Nanobody variants against a Clostridium botulinum glutaredoxin domain-containing protein

The target was a glutaredoxin domain-containing protein from Clostridium botulinum: MIKVIGKENCPKCYITKKRLTDNEINFQYIDFEKDLNEKEQNEYISIARKQGQMALPLLFKNNTLVKTEDIL

The starting nanobody, numbered sequentially along its chain, was: QVQLQESGGGSVQAGGSLTLSCAASGYTFDTYRMGWFRQAPGKENEGVAAINLIIGVATYADSVKGRFTISRDNAKDTVYLRMNSLKPEDTAIYYCASYNGKGLRPSPNAYWGQGTQVTVSS

Co-folded model of the target and the binder:
Amino acid sequence: MIKVIGKENCPKCYITKKRLTDNEINFQYIDFEKDLNEKEQNEYISIARKQGQMALPLLFKNNTLVKTEDIL
Amino acid sequence: QVQLQESGGGSVQAGGSLTLSCAASGYTFDTYRMGWFRQAPGKENEGVAAINLIIGVATYADSVKGRFTISRDNAKDTVYLRMNSLKPEDTAIYYCASYNGKGLRPSPNAYWGQGTQVTVSS
């Protein structure tokens, strides 16, 4: 149900995964650079900009962008 | 268990159109992409079109760009492939897949339908 878009060498991404794991929340991790093509990367950036979010990770619940605090 | 059921295949003359449907049943939260793949006799499986289920972004093989459109019904777990301007080389068994992985390259653990035949006559 929860999808986390992150990347390598991303401290916030690591912290987010740890918080979800520690709270026993199931999630799928999707690597922004390795698992997405350029068109997908651009669309995720566009979605993030509209929500005022300028950095990874991005969290989706039921295909809707959410903040980490909204699911913890 | 996840099951995918294709429909909409058939025979059509060159220049014609068909729309394929793929209905998913069961739970597929562990995949974020659905797509269409095809296999002609004696040929390897070829990716045709795929859609990212989170953000709706589509990817197409070069051979079908401008002719085929993949879409999703947000109210149903159903994906469509609208095929216009069909050519004899589009003749194949078309498979729906639910999968992870980039673009048109499914992971080994993809879920597959049983396939639907599309035949395009000269």

All structures and effects came from computed predictions of the interface, with nothing measured in a lab.

The first variant changed Thr31 to Ile and Arg33 to Phe in the binder's CDR1, and it ranked far lower than the starting design, which remained the template. Arg33 had formed a salt bridge with target Glu40, while Thr31 had only grazed target Lys3 and Gln28. The variant could not be placed reliably. Losing the charge pair was a plausible cause, though the two substitutions were not separated.

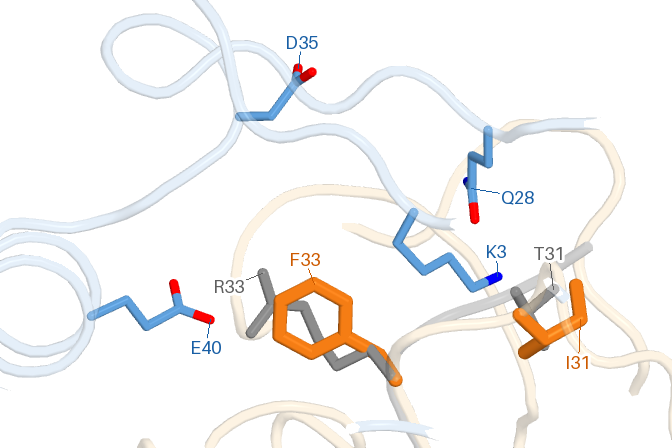
Arg33 to Phe and Thr31 to Ile laid onto the template's pose near target Lys3, Gln28, Asp35 and Glu40, with old side chains gray, new ones orange and target residues blue. Dashes in these pictures mark polar contacts in a single prediction; a bond that most other predictions lack is treated as absent in the text.

Leu53 to Val, in CDR2, was predicted to be harmless but no improvement, so the template was kept. The leucine's backbone had hydrogen-bonded to target Asn63, which valine only brushed, and binder Ala58 lost its backbone bond to target Lys39. Neither bond appeared essential.

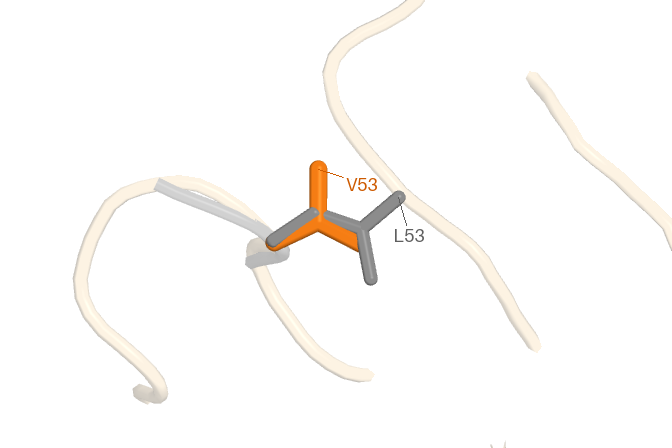
Leu53 to Val, with no target residue near enough to draw.

Phe29 to Lys in CDR1, together with Gly103 to Asp in CDR3, ranked far higher and gave the new template. Lys29 kept the backbone hydrogen bond to target Lys3 but gave up the ring's packing against target Met1. Where glycine had made no lasting contact, Asp103 hydrogen-bonded to target Asn37, despite lying near the like charge of target Glu40. Binder Lys102 also settled against Asn37, while the Ala58 bond was lost. The added contacts around Asn37 may have driven the gain, but neither substitution was tested alone.

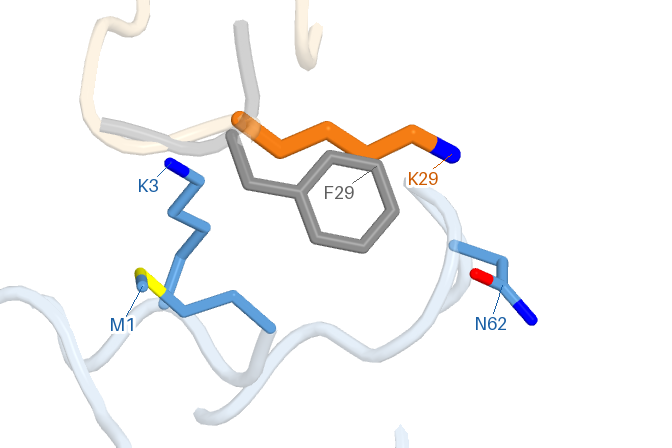
Phe29 to Lys beside target Met1, Lys3 and Asn62.

Changing Tyr32 to Leu in CDR1 and Ile54 to Phe in CDR2 was expected to hurt badly. Leu32 lay against target Ile30, Asp35 and Leu36 but lacked tyrosine's hydrogen bond to the Asp35 backbone. Phe54 kept isoleucine's contacts with target Lys3, Tyr44 and Phe60 and added Asn63. Around it, however, binder Leu53 lost its bond to Asn63, and binder Ile55 and Val57 came away from target Ile47 and Glu43, respectively. The larger ring may have displaced CDR2.

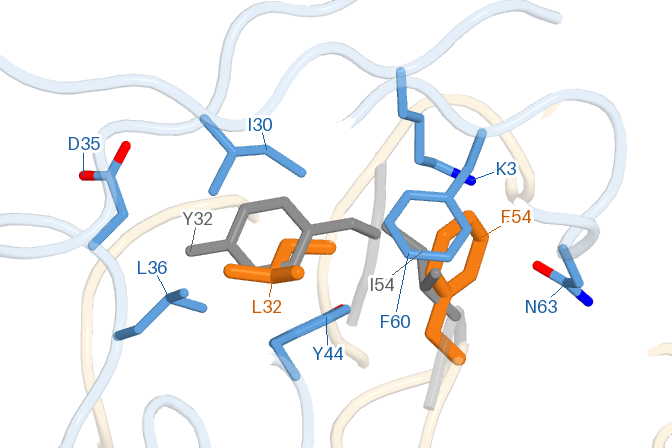
Ile54 to Phe and Tyr32 to Leu among target Lys3, Ile30, Asp35, Leu36, Tyr44 and Phe60.

On its own, Thr31 to Gly ranked far below the template. Both residues made only glancing contact with target Lys3 and Gln28, but two hydrogen bonds disappeared elsewhere, from binder Lys29 to target Lys3 and from binder Thr59 to target Asn37. Glycine frees the backbone, so threonine may have served to hold CDR1 in shape.

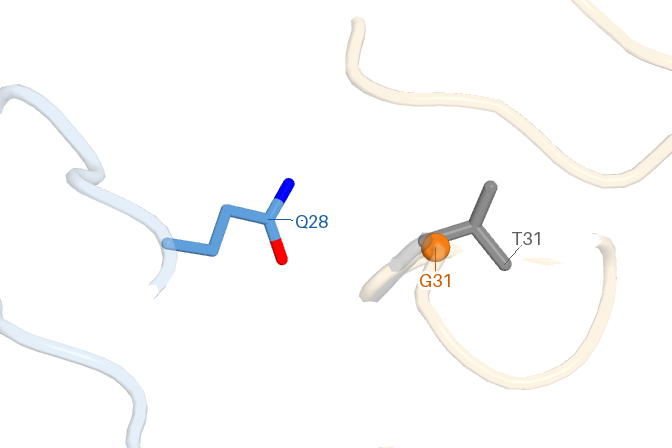
Thr31 to Gly next to target Gln28.

A variant pairing Asp30 to Asn in CDR1 with Asn100 to Tyr in CDR3 was predicted to be very harmful. Position 30 kept its backbone hydrogen bond to target Gln28. Asn100 had also bonded to Gln28, whereas the longer tyrosine reached the backbone of target Tyr29. The bonds from binder Lys29 and Thr59 were again lost, suggesting a shifted fit that either substitution could have caused.

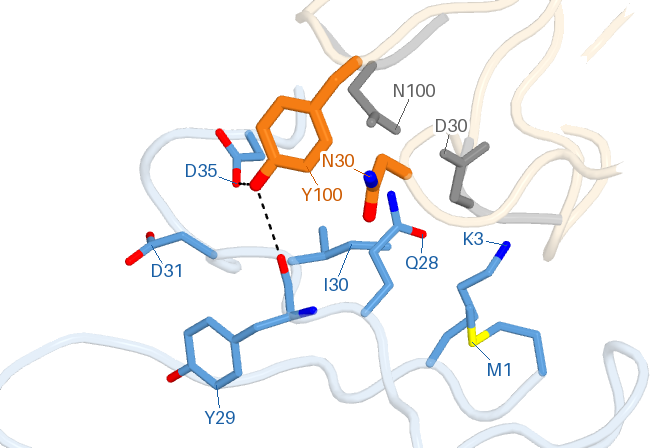
Asn100 to Tyr and Asp30 to Asn near target Lys3, Gln28, Tyr29 and Ile30.

With Lys29 to Arg and Asn100 to Thr, the binder ranked lower. Arg29 retained the backbone bond to target Lys3 and added packing against target Met1. Thr100 barely reached target Gln28, to which asparagine had hydrogen-bonded. The missing bond may have outweighed the new packing.

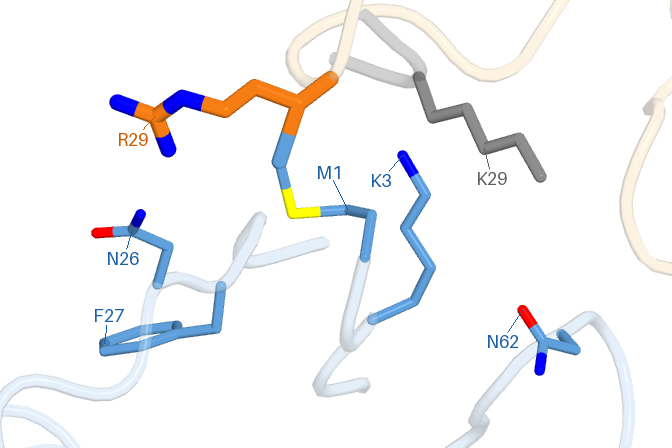
Lys29 to Arg with target Met1, Lys3, Asn26 and Phe27.

Arg33 to His combined with Asp103 to Leu was expected to hurt greatly, and no dependable binding arrangement emerged. In the template these residues had supplied the salt bridge to target Glu40 and a hydrogen bond to target Asn37. Histidine is shorter than arginine and mostly uncharged, and leucine's side chain cannot hydrogen-bond, so both probably suited this polar patch poorly.

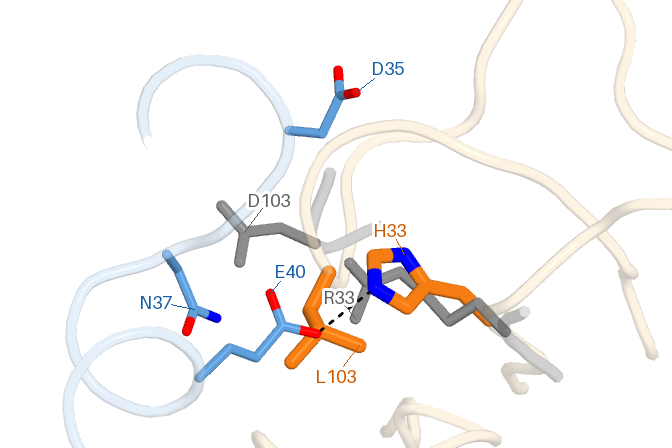
Arg33 to His and Asp103 to Leu near target Asp35, Asn37 and Glu40.

Ile54 to Phe and Asn100 to Tyr were next made together, and the result ranked far lower. Tyr100 both bonded to and leaned on target Gln28, but Phe54 held only target Lys3, leaving Tyr44 and Phe60. Binder Lys29 and Leu53 lost their backbone bonds and Ile55 lost target Ile47, although binder Lys102 gained a bond to the backbone of target Glu33. Both variants carrying Phe54 thus disturbed its neighbours, hinting that the ring was too bulky.

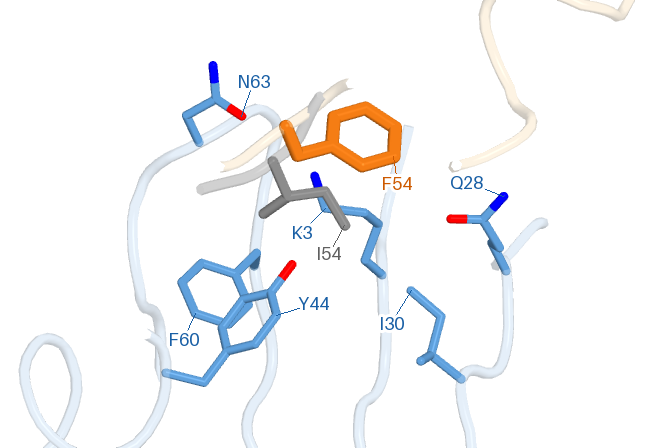
Ile54 to Phe beside target Lys3, Tyr44, Phe60 and Asn63.

Substituting Tyr32 to Met along with Arg33 to Gln was predicted to be severely harmful, with no trustworthy placement on the target. Tyr32 had rested on target Ile30 and bonded to the Asp35 backbone, while Arg33 had paired with target Glu40. Methionine lacks the ring and glutamine the charge. Every variant that replaced Arg33 lost its placement, which pointed to the salt bridge as an anchor, though each carried a second substitution.

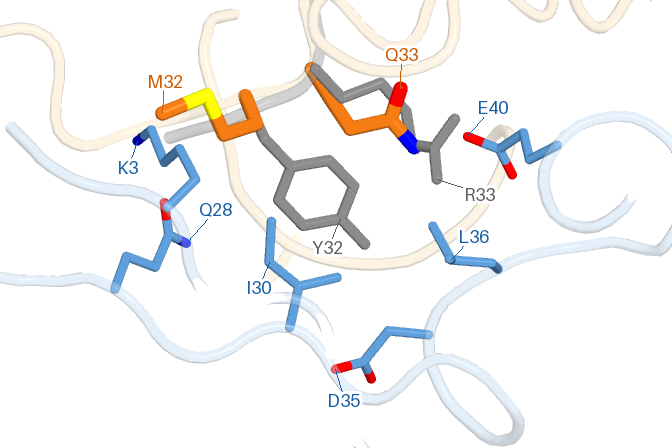
Tyr32 to Met and Arg33 to Gln laid onto the template's pose, with target Ile30, Asp35, Leu36 and Glu40.

The variant with Tyr32 to Arg and Asp103 to Glu ranked far lower, and its position on the target was uncertain. Arginine would put a charge where the ring had met hydrophobic target Ile30. Glutamate would lengthen the acid that had bonded to target Asn37 close to Glu40. Either could have been responsible.

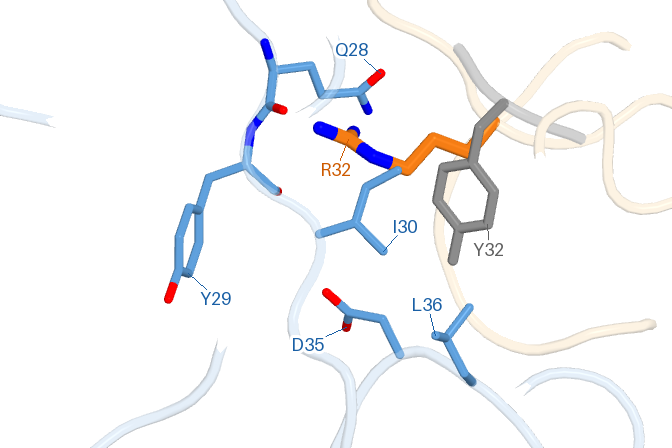
Tyr32 to Arg laid onto the template's pose, with target Gln28, Ile30, Asp35 and Leu36.

Asn52 to Asp, in CDR2, was predicted to be helpful and was carried into the template. Asparagine had touched and hydrogen-bonded to target Glu40, and aspartate made both kinds of contact with target Tyr44 instead. Its charge lay near Glu40, but binder Asp103 no longer did. A carboxylate is a good acceptor for a tyrosine hydroxyl, which may have more than paid for the repulsion.

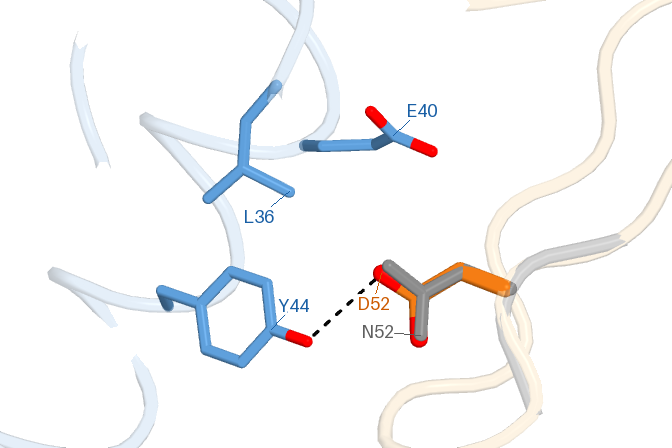
Asn52 to Asp among target Leu36, Glu40 and Tyr44.

Against this new template, Thr31 to Ser with Ile54 to Val ranked far lower. Thr31 had by now acquired a backbone hydrogen bond to target Lys3, and the variant lost both that bond and the one from binder Lys29. Val54 still met target Lys3, Tyr44 and Phe60, and binder Tyr32 gained contact with target Gln28. Each substitution removed just one carbon, so a looser CDR1 or a less complete fit at position 54 might have been to blame.

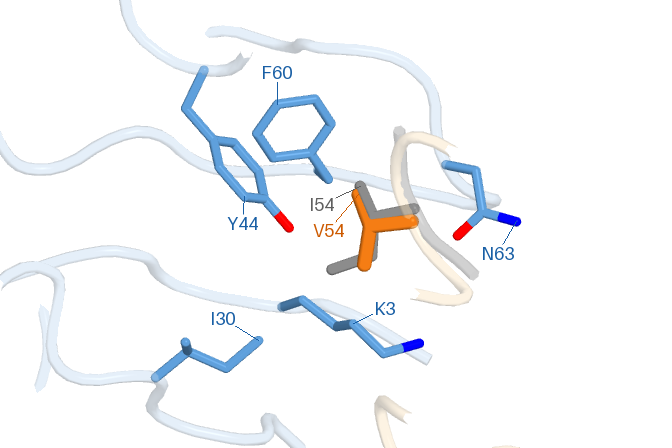
Ile54 to Val facing target Lys3, Ile30, Tyr44 and Phe60.

Thr31 to Gly, repeated with Asp52 in place, was expected to hurt. The backbone bonds from binder positions 29 and 31 to target Lys3 were both lost, although binder Asp30 gained packing on target Met1. The penalty was smaller than before but again fitted a role for threonine in shaping the loop.

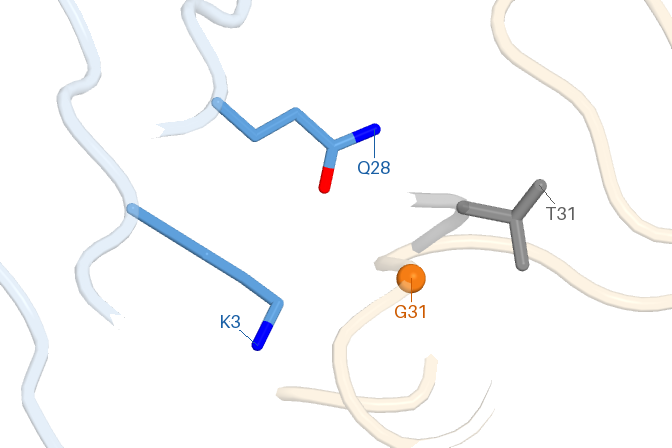
Thr31 to Gly near target Lys3 and Gln28.

The single substitution Ile54 to Ser was predicted to be highly harmful and left no reliable model of the complex. Isoleucine had nestled against target Lys3 and the rings of Tyr44 and Phe60. A small polar side chain would cover that largely nonpolar surface poorly, making this the clearest sign that position 54 needed hydrophobic bulk.

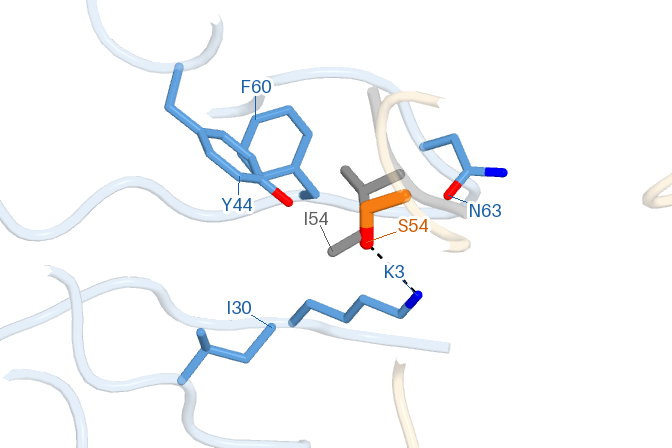
Ile54 to Ser with target Lys3, Ile30, Tyr44 and Phe60.

When Asp52 was changed to Ile, the binder ranked lower. Isoleucine rested against target Glu40 and gave up the hydrogen bond and packing with Tyr44. Binder Ile54 also lost Tyr44, Leu53 lost its bond to target Asn63, and Asp103 was again close to Glu40. The aspartate's bond may therefore have helped seat the rest of CDR2.

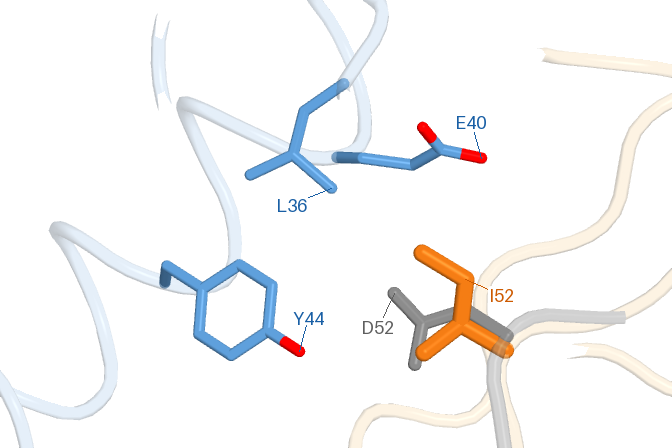
Asp52 to Ile beside target Leu36, Glu40 and Tyr44.

Tyr32 to Phe in CDR1 plus Val57 to Ile in CDR2 was expected to help, and both entered the template. Phe32 lost the hydrogen bond to the backbone of target Asp35 but extended its packing from target Ile30 to Asp35 and Leu36. Ile57 met the same target helix residues as valine had, Lys39, Glu40 and Glu43, with one more carbon. Closer packing at either site could have explained the gain.

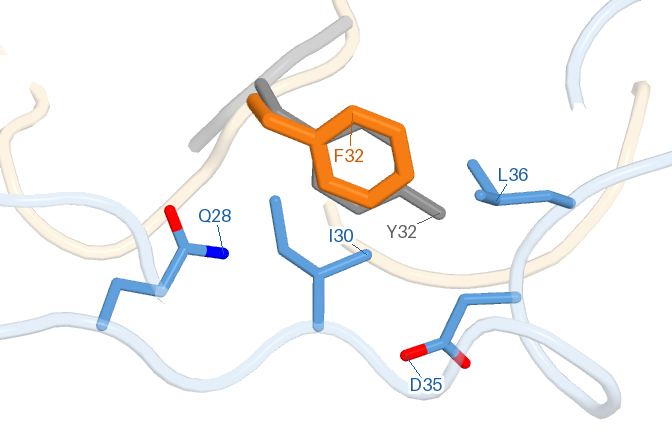
Tyr32 to Phe against target Gln28, Ile30, Asp35 and Leu36.

Arg105 to Lys, in CDR3, ranked about level with the template and was not adopted. Neither residue made sustained contact with the target, and the charge was unchanged, which probably explained the indifference.

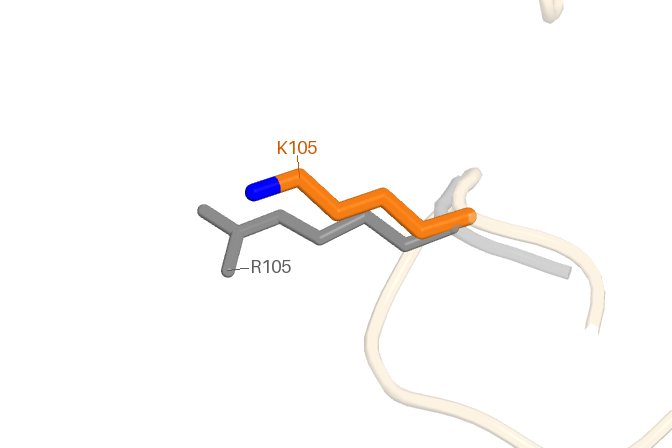
Arg105 to Lys, with no target residue within drawing range.

The best design overall carried Phe29 to Lys, Tyr32 to Phe, Asn52 to Asp, Val57 to Ile and Gly103 to Asp. It ranked far higher than the start, with a confidently predicted interface, and its sequence was: QVQLQESGGGSVQAGGSLTLSCAASGYTKDTFRMGWFRQAPGKENEGVAAIDLIIGIATYADSVKGRFTISRDNAKDTVYLRMNSLKPEDTAIYYCASYNGKDLRPSPNAYWGQGTQVTVSS

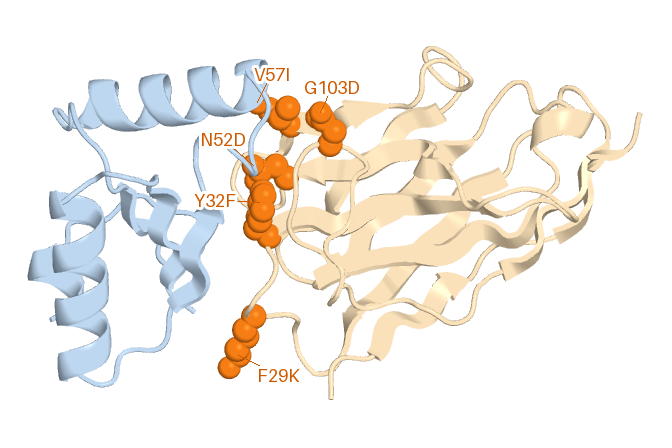
The final complex, with the target pale blue, the binder pale orange and side chains that differ from the start as orange spheres.

The predictions favored a binder with closely fitted hydrophobic side chains: Ile54 against target Lys3, Tyr44 and Phe60, Ile55 and Ile57 along the target helix from Lys39 to Ile47, and an aromatic ring at position 32 over target Ile30, Asp35 and Leu36. Around these they favored polar partners, with binder Arg33 paired to target Glu40, Asp52 to Tyr44, Asn100 to Gln28 and Asp103 to Asn37, and binder Lys102 lying along the target loop from Glu33 to Asn37. In CDR1 they favored Lys29 and Thr31, whose backbones bonded to target Lys3.

Single substitutions argued against glycine at binder position 31, isoleucine at 52 and serine at 54. Paired substitutions argued, less directly, against replacing Arg33 or Asn100, removing the ring at 32, or making residue 54 larger or smaller. Conservative changes at positions 53 and 105 were predicted to matter little.